# A minibinder against an Acetobacter DUF551 protein

The binder covers a surface built mostly from loops, with a few short helical stretches, on a DUF551 domain-containing protein from Acetobacter. Exposed aromatic rings and methionines lie among glycines there, interspersed with charged side chains. All structures and outcomes below are computed, so they are plausible predictions that no experiment has checked.

Target sequence: MTDPRIEAAVEAAWSNTFQFKEGISFPQYQNKSPEASAEFHKAITLALAAADAAAWRPIETAPRNRTDILAKTRADIFPDAHNRSGWNDRYVVIRHEGIVNDGFDMGWSVAAPVGYGGMPDEWFVGWQPLPAPPTGGGNG

Starting binder, 64 residues: GKAELMRRMEAVDPDEFRAMSIEEKREKVVELAKEAGFPEEEILAAAQEGMKVMAYLSAPPPNQ

Computed backbone of the complex, before any changes:
């Protein structure tokens, strides 16, 4: 009930599976059958956790067309004592600068106002698409 | 060769390299590979490896 992602997923899953058979909304089902609805809610919660765990993709599959993506840097780019070790094991939004006609890979840039570019694929252990942006008013 | 390319890359001011556009960075490492004496057919591969090395050498420290 406290995570709006779980609430949205439960509503969508219910309305596309059991709502037709039961003839009621999920909130109505919670009132009628609290233990069974809790089991459905738990199943969706666990399915989302499994999907989140599986969300990371190999950097080799990432788009090379300046699309912003979320990436994770590897744990050992710089030695732990190095003043740049803060690049290690970091979530970062990046975009690929493209591959030129002769096959030269231009590398990755940080998608930030104070950006840094030319990073190779080997700095990154995985990526995933960015979530959709928030809606304008935040109306839920 | 490879050792000469490394020496030339280590001589580049990291602040200056960071300030280059991505295309300027590419042109710089291709130039360094040519100056290091790689055969013409090896220049792009050497420059590609040089780009990786320059990313390491020129990375800004994260916020302190």
């Amino acid at each position: 009930m406290t995570d709006p992602r779980i609430e949205a997923a439960v509503e969508a899953a219910w309305s596309n599976t059991f709502q037709f058979k039961e003839g009621i909304s999920f909130p109505q089902y919670q009132n009628k059958s609290p233990e069974a609805s809790a089991e459905f809610h738990k199943a969706i919660t666990l399915a989302l956790a499994a999907a989140d765990a599986a969300a990371w993709r190999p950097i080799e599959t990432a788009p090379r067309n300046r699309t912003d993506i979320l990436a994770k840097t590897r744990a050992d780019i710089f030695p732990d004592a190095h003043n740049r070790s803060g690049w290690n094991d970091r979530y970062v939004v990046i975009r690929h600068e493209g591959i030129v006609n002769d096959g030269f890979d231009m590398g990755w840039s940080v998608a930030a106002p104070v950006g840094y570019g030319g990073m190779p694929d080997e700095w990154f252990v995985g990526w995933q698409p960015l979530p959709a942006p928030p809606t304008g008013g935040g109306n839920g | 060769g490879k050792a000469e390319l490394m020496r030339r890359m280590e001589a580049v001011d990291p602040d200056e390299f960071r300030a280059m556009s991505i295309e300027e960075k590419r042109e710089k490492v291709v130039e360094l590979a040519k100056e290091a004496g790689f055969p013409e057919e090896e220049i792009l591969a050497a420059a590609q490896e040089g780009m990786k090395v320059m990313a390491y050498l020129s990375a800004p420290p994260p916020n302190q």

The binder's helix 3 lies against the target's F104 and M106. Helix 4 runs from F104 toward Y116 and F78, and the C-terminal tail continues past R84 and W87. Throughout, residues numbered up to 64 are the binder's, and higher numbers are the target's. Each mutant carries one swap and is compared with the template, meaning the best design so far.

## The tail beside W87

P60A replaces a tail proline that rests against W87 and Y116 and hydrogen-bonds to W87 through its backbone. The mutant is a poorer predicted binder. Alanine only grazes R84, the binder shifts on the target, and the K52–E122 salt bridge is lost. The proline ring probably both fills this aromatic corner and steadies the tail.

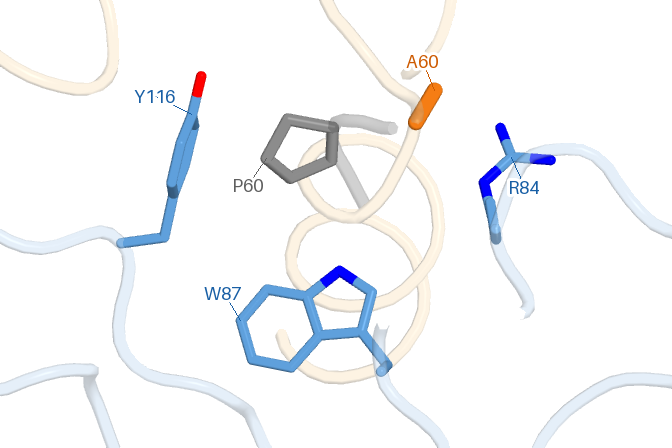
P60A beside target R84, W87 and Y116, with the old side chain in gray, the new one in orange and target residues in blue. Throughout, dashed lines are the polar contacts of just the one model drawn; some don't hold up in repeat predictions, and the text doesn't count them.

P60E puts a flexible, charged side chain where that proline meets the two rings. The modelled interaction gets weaker. Glutamate keeps the backbone hydrogen bond but nestles against neither W87 nor Y116, which suggests that the bond alone is not enough.

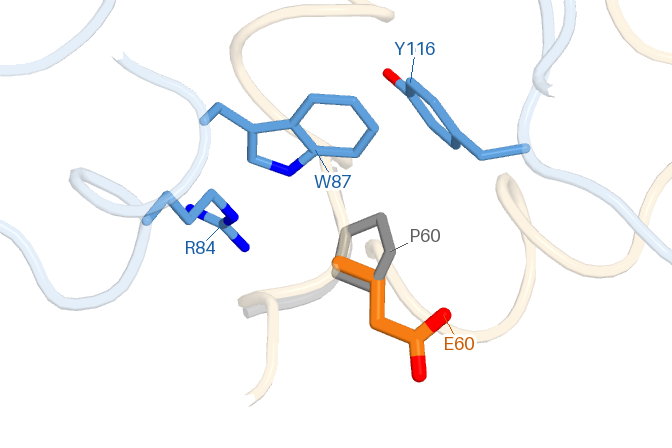
P60E with target R84, W87 and Y116.

## Along helices 3 and 4

Q48Y changes a helix 4 glutamine that lies against F104 and D105 and hydrogen-bonds to the D105 backbone. By the model, this mutant is far less likely to bind. It has no reliable placement on the target, so new contacts cannot be read. A rigid ring may be too bulky this close to the target's loop.

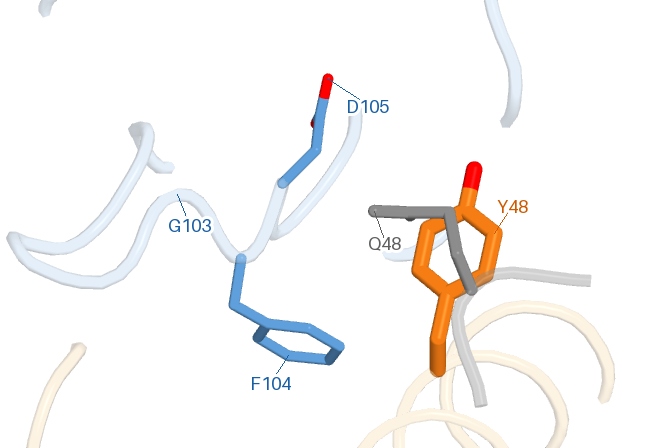
Q48Y with target G103, F104 and D105.

A55W enlarges a helix 4 alanine whose backbone hydrogen-bonds to Y116. The result is a much poorer predicted binder. Tryptophan touches Y116, G117, G118, M119 and W123, but the hydrogen bond is gone. Despite the added contacts, the indole probably props the helix away from a surface that alanine lets it approach closely.

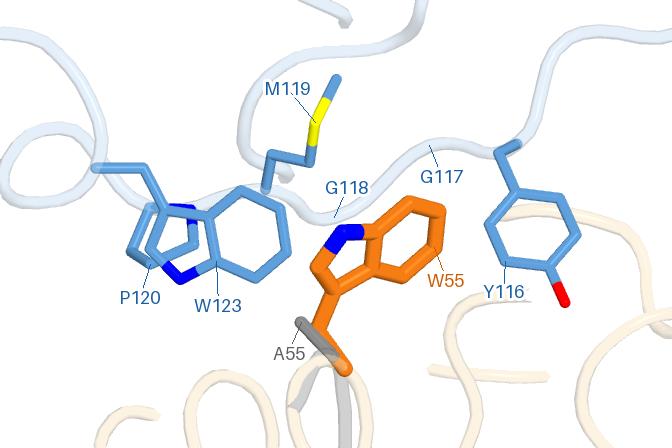
A55W with target Y116 through P120, and W123.

A45P alters a helix 4 alanine that has no lasting contact with the target. The modelled interaction gets stronger, and this mutant becomes the template. Proline makes no lasting contact either, and R26 loses its touch on V100, so the contacts do not explain the gain. Proline can suit the first turn of a helix, and an effect on the binder's own shape is one possibility.

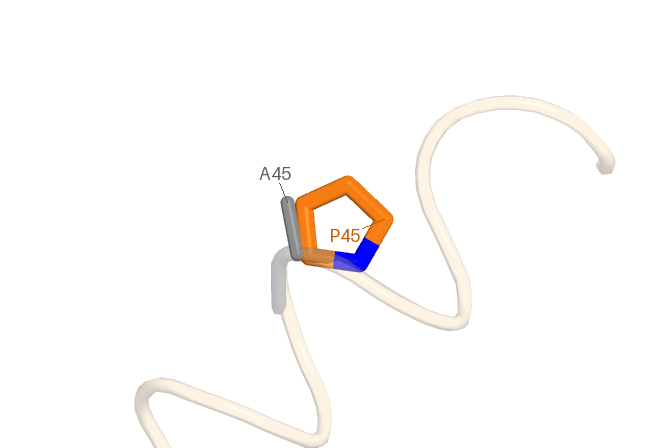
A45P, with no target residue near enough to draw.

R26K shortens a helix 3 arginine that forms a salt bridge with D102 and leans on F104 and M106. The mutant is far less likely to bind, by the model. Lysine keeps the salt bridge and F104, but trades M106 for V100, while L44 loses D102. Charge alone is evidently insufficient, and arginine's reach and flat guanidinium group may fit this patch better.

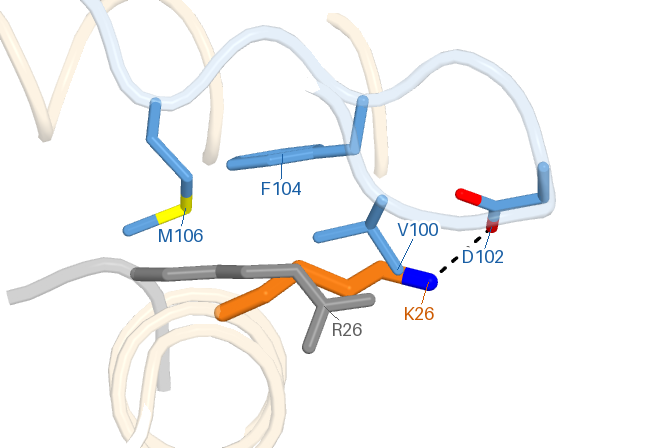
R26K with target V100, D102, F104 and M106.

K52P removes a helix 4 lysine that lies along P120 and pairs with E122. Predicted binding is much weaker, and the model cannot settle on a bound arrangement. Proline cannot form the salt bridge, and in mid-helix it also removes a backbone NH, probably distorting the helix that spans the site.

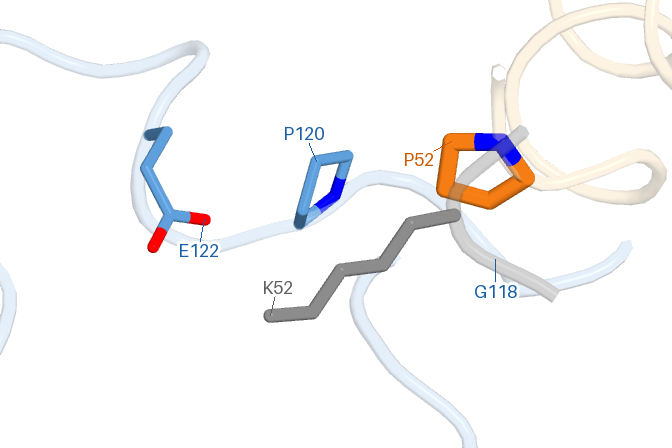
K52P with target G118, P120 and E122.

Q48W returns to the glutamine that touches F104 and bonds to the D105 backbone. This mutant is a far poorer predicted binder. Tryptophan still meets both residues but lacks the hydrogen bond, and farther along the helix Y56 loses R74 and I77. As with tyrosine, bulk is a likely cause, perhaps nudging the whole helix.

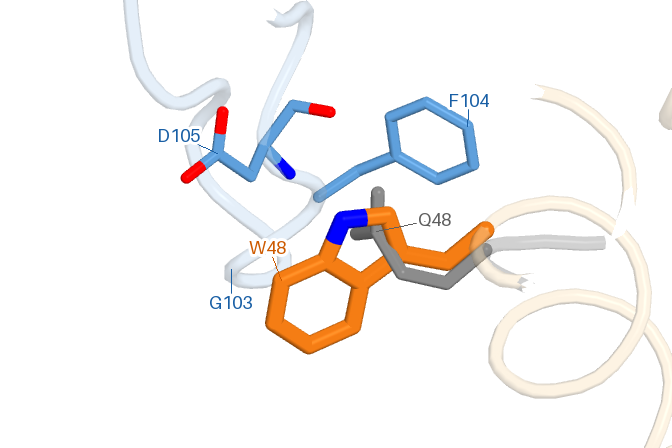
Q48W with target G103, F104 and D105.

Y56W swaps a helix 4 tyrosine that hydrogen-bonds to R74 and sits among I77, F78 and W123. The modelled interaction is about as strong as before, and the template stays. Tryptophan keeps F78, reaches H82 and hydrogen-bonds to the I77 backbone. One set of aromatic and polar contacts seems to substitute for the other.

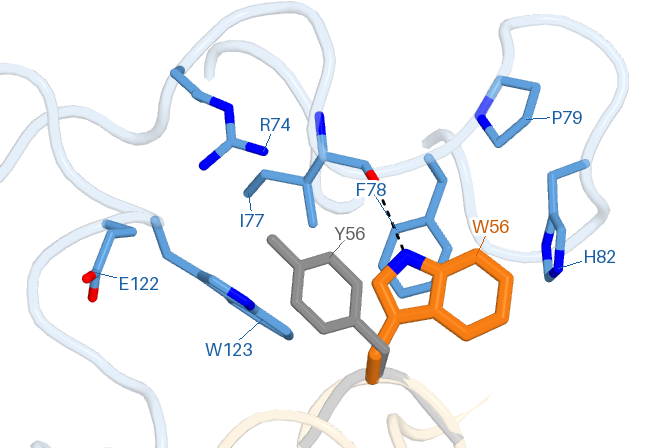
Y56W among target R74, I77, F78, P79, H82, E122 and W123.

L57I changes the next residue, a leucine that only brushes R84. By the model, the mutant is no more or less likely to bind, and it is not kept. Isoleucine also just brushes R84, and P62 picks up a contact with W87. A conservative swap at the rim apparently matters little.

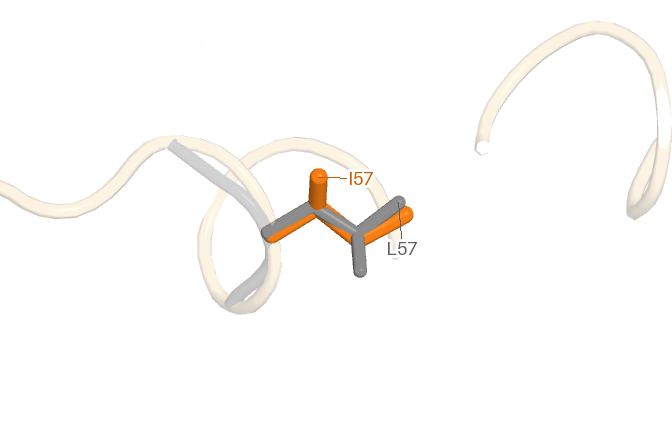
L57I, with no target residue close enough to show.

## The tail and the end of helix 4

P60F offers an aromatic ring in place of the proline lying against W87 and Y116. The modelled interaction gets much weaker. Phenylalanine retains the backbone bond to W87, yet its ring settles against neither target ring. Hydrophobicity apparently cannot replace proline's compact shape.

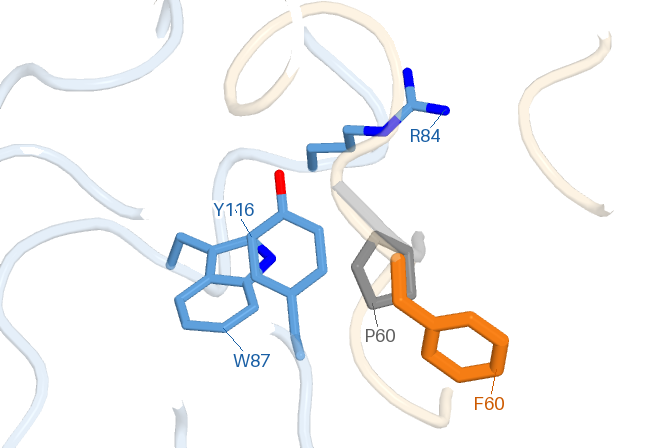
P60F with target R84, W87 and Y116.

P60H tries a smaller, polar ring at the same W87 and Y116 contact. It is a poorer predicted binder than the template. Again only the backbone bond survives. Every replacement tried here loses the close fit to both rings, pointing to a need for proline's particular geometry.

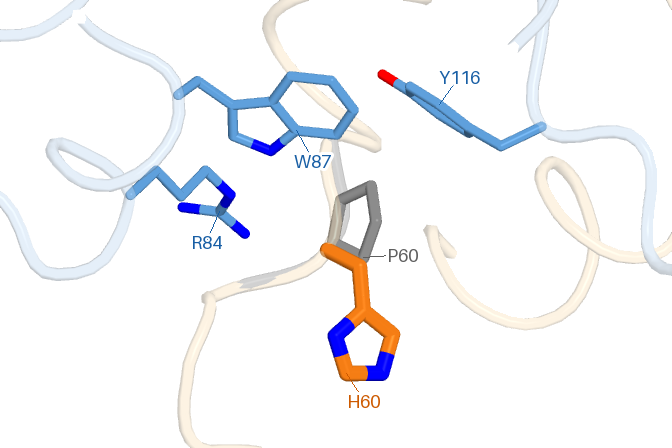
P60H with target R84, W87 and Y116.

P62H replaces a later tail proline that touches R84 and G86. The model makes this mutant far less likely to bind. Histidine lies along N83 to G86, hydrogen-bonds to the backbones of N83 and G86, and pairs its own backbone with N83. Meanwhile Y56 loses R74 and I77. The new bonds may hold the tail in an unhelpful position, though the contacts do not clearly account for so large a drop.

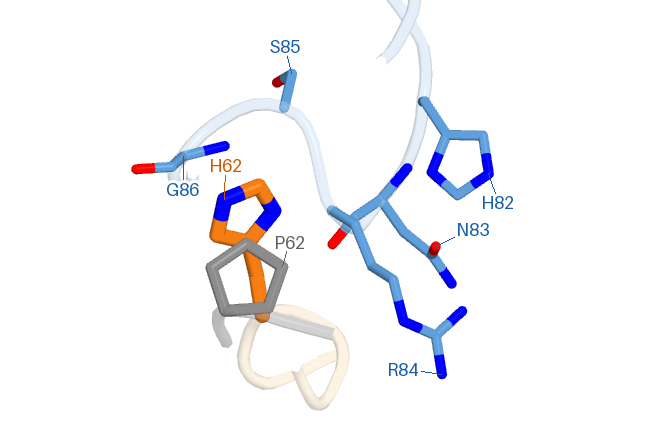
P62H beside target H82, N83, R84, S85 and G86.

A59E changes the alanine just past helix 4, which tucks against F78, W87 and Y116 and bonds to R84 through its backbone. The mutant is a much poorer predicted binder. Glutamate still touches W87 and Y116 but loses F78, and its backbone bond moves to W87. The A55–Y116 hydrogen bond also disappears. This aromatic hollow probably has little room for a longer, charged side chain.

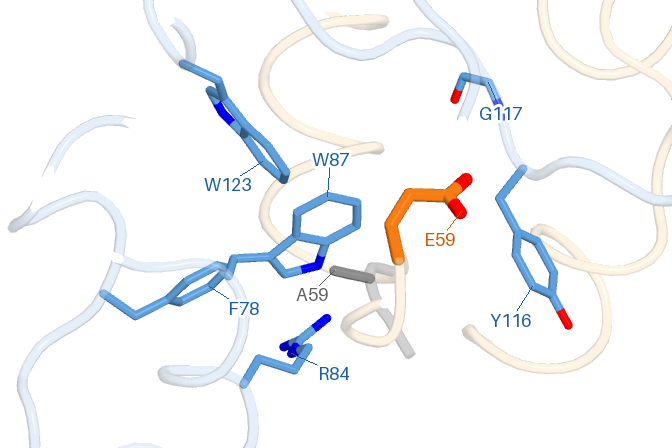
A59E with target F78, R84, W87, Y116, G117 and W123.

M54F replaces a helix 4 methionine that makes only glancing contact with Y116. The modelled interaction gets weaker. Phenylalanine does no more than graze Y116, while the Y56–R74 and S58–Y116 hydrogen bonds and the Y56–W123 contact are lost. The effect looks indirect, perhaps through the binder's internal packing.

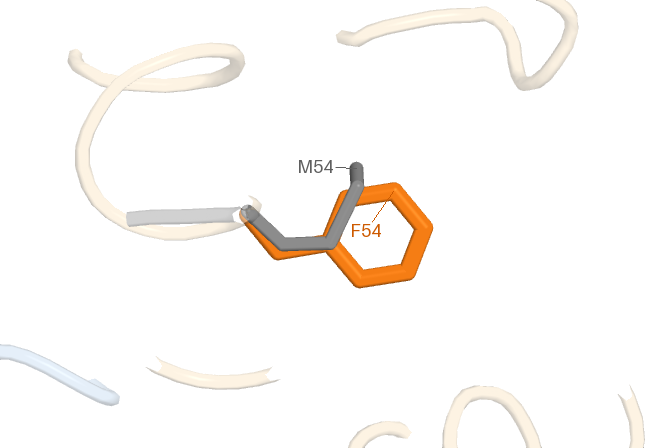
M54F, with no target residue within drawing distance.

P62F puts a nonpolar ring in place of the proline touching R84 and G86. This mutant is a better predicted binder and becomes the template, with A45P retained. F62 lies against G86, W87 and R90, its backbone hydrogen-bonds to the backbones of N83, S85 and G86, and Q64 now reaches S85. Histidine also made backbone bonds but did not reach W87 or R90, so covering those residues may be the difference. The gain comes despite losing the Y56–R74 and S58–Y116 hydrogen bonds.

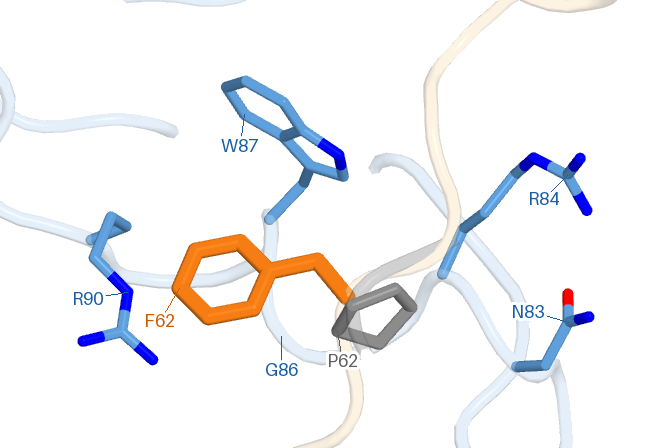
P62F with target N83, R84, G86, W87 and R90.

N63D adds a negative charge at a tail asparagine that lightly touches N83 and G86. Predicted binding is essentially unchanged, so the template stands. Aspartate makes the same faint contacts and finds no charged partner, probably because the position is mostly exposed.

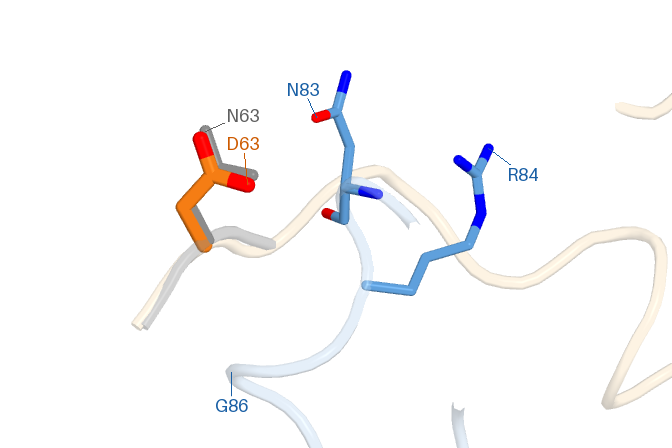
N63D near target N83, R84 and G86.

F62Y adds a hydroxyl to the ring that covers G86, W87 and R90. The mutant is about as likely to bind, by the model, and F62 stays. Tyrosine preserves that packing and hydrogen-bonds to R90, but the backbone bond to S85 is lost. The shared ring seems to supply the benefit.

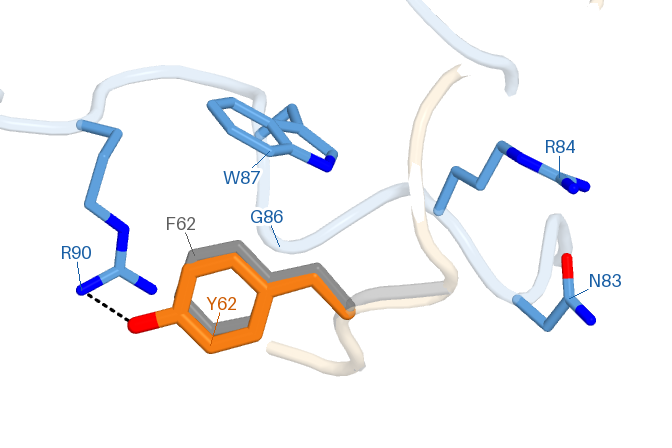
F62Y with target N83, R84, G86, W87 and R90.

## Helix 4 against F104

Q48I places a branched, nonpolar side chain where glutamine touches F104 and bonds to the D105 backbone. It is an equally good predicted binder, or close to it, and the template is unchanged. Isoleucine contacts only F104, and A55 loses W123. The D105 bond therefore looks dispensable in this template, which supports size as the trouble with tyrosine and tryptophan.

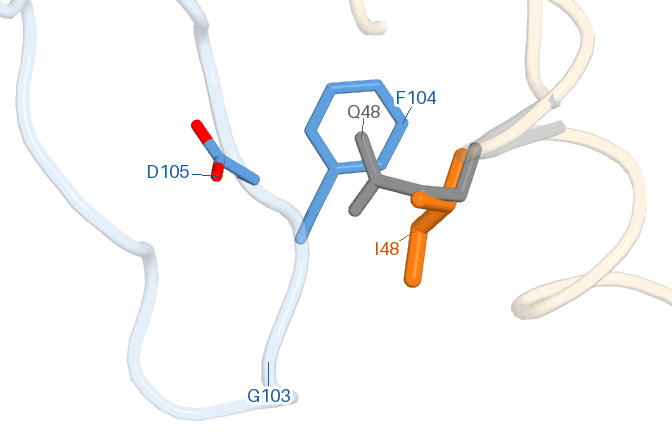
Q48I with target G103, F104 and D105.

## What the target wants

The best design is A45P+P62F, a far better predicted binder than the start, with a confidently modelled interface.

Final sequence: GKAELMRRMEAVDPDEFRAMSIEEKREKVVELAKEAGFPEEEILPAAQEGMKVMAYLSAPPFNQ

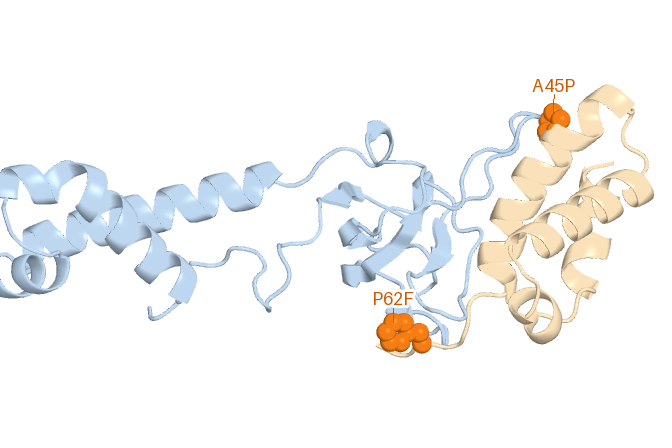
The whole final complex, with the target in pale blue, the binder in pale orange and the side chains changed from the start as orange spheres.

Around the target's F104 and M106, the predictions favor arginine over lysine at binder position 26 and a medium-sized side chain, glutamine or isoleucine, at 48. I22, L44 and M51 also cover this region, though none was varied. They favor keeping K52 opposite E122, and proline at 45, away from the target, for reasons the contacts leave open.

Around F78, W87 and Y116, the predictions favor a close fit from small residues: alanine at 55 and 59, and proline at 60. Large rings suit position 56, as tyrosine or tryptophan against F78, and position 62, as phenylalanine or tyrosine against W87 and R90. Positions 57 and 63 tolerate conservative swaps.

The predictions argue against bulky aromatics at 48, 54 and 55, proline in the middle of helix 4, glutamate at 59, histidine at 62 and every replacement tried for P60. On this surface, added contacts appear to help only when they preserve the close seating of helix 4 and the tail.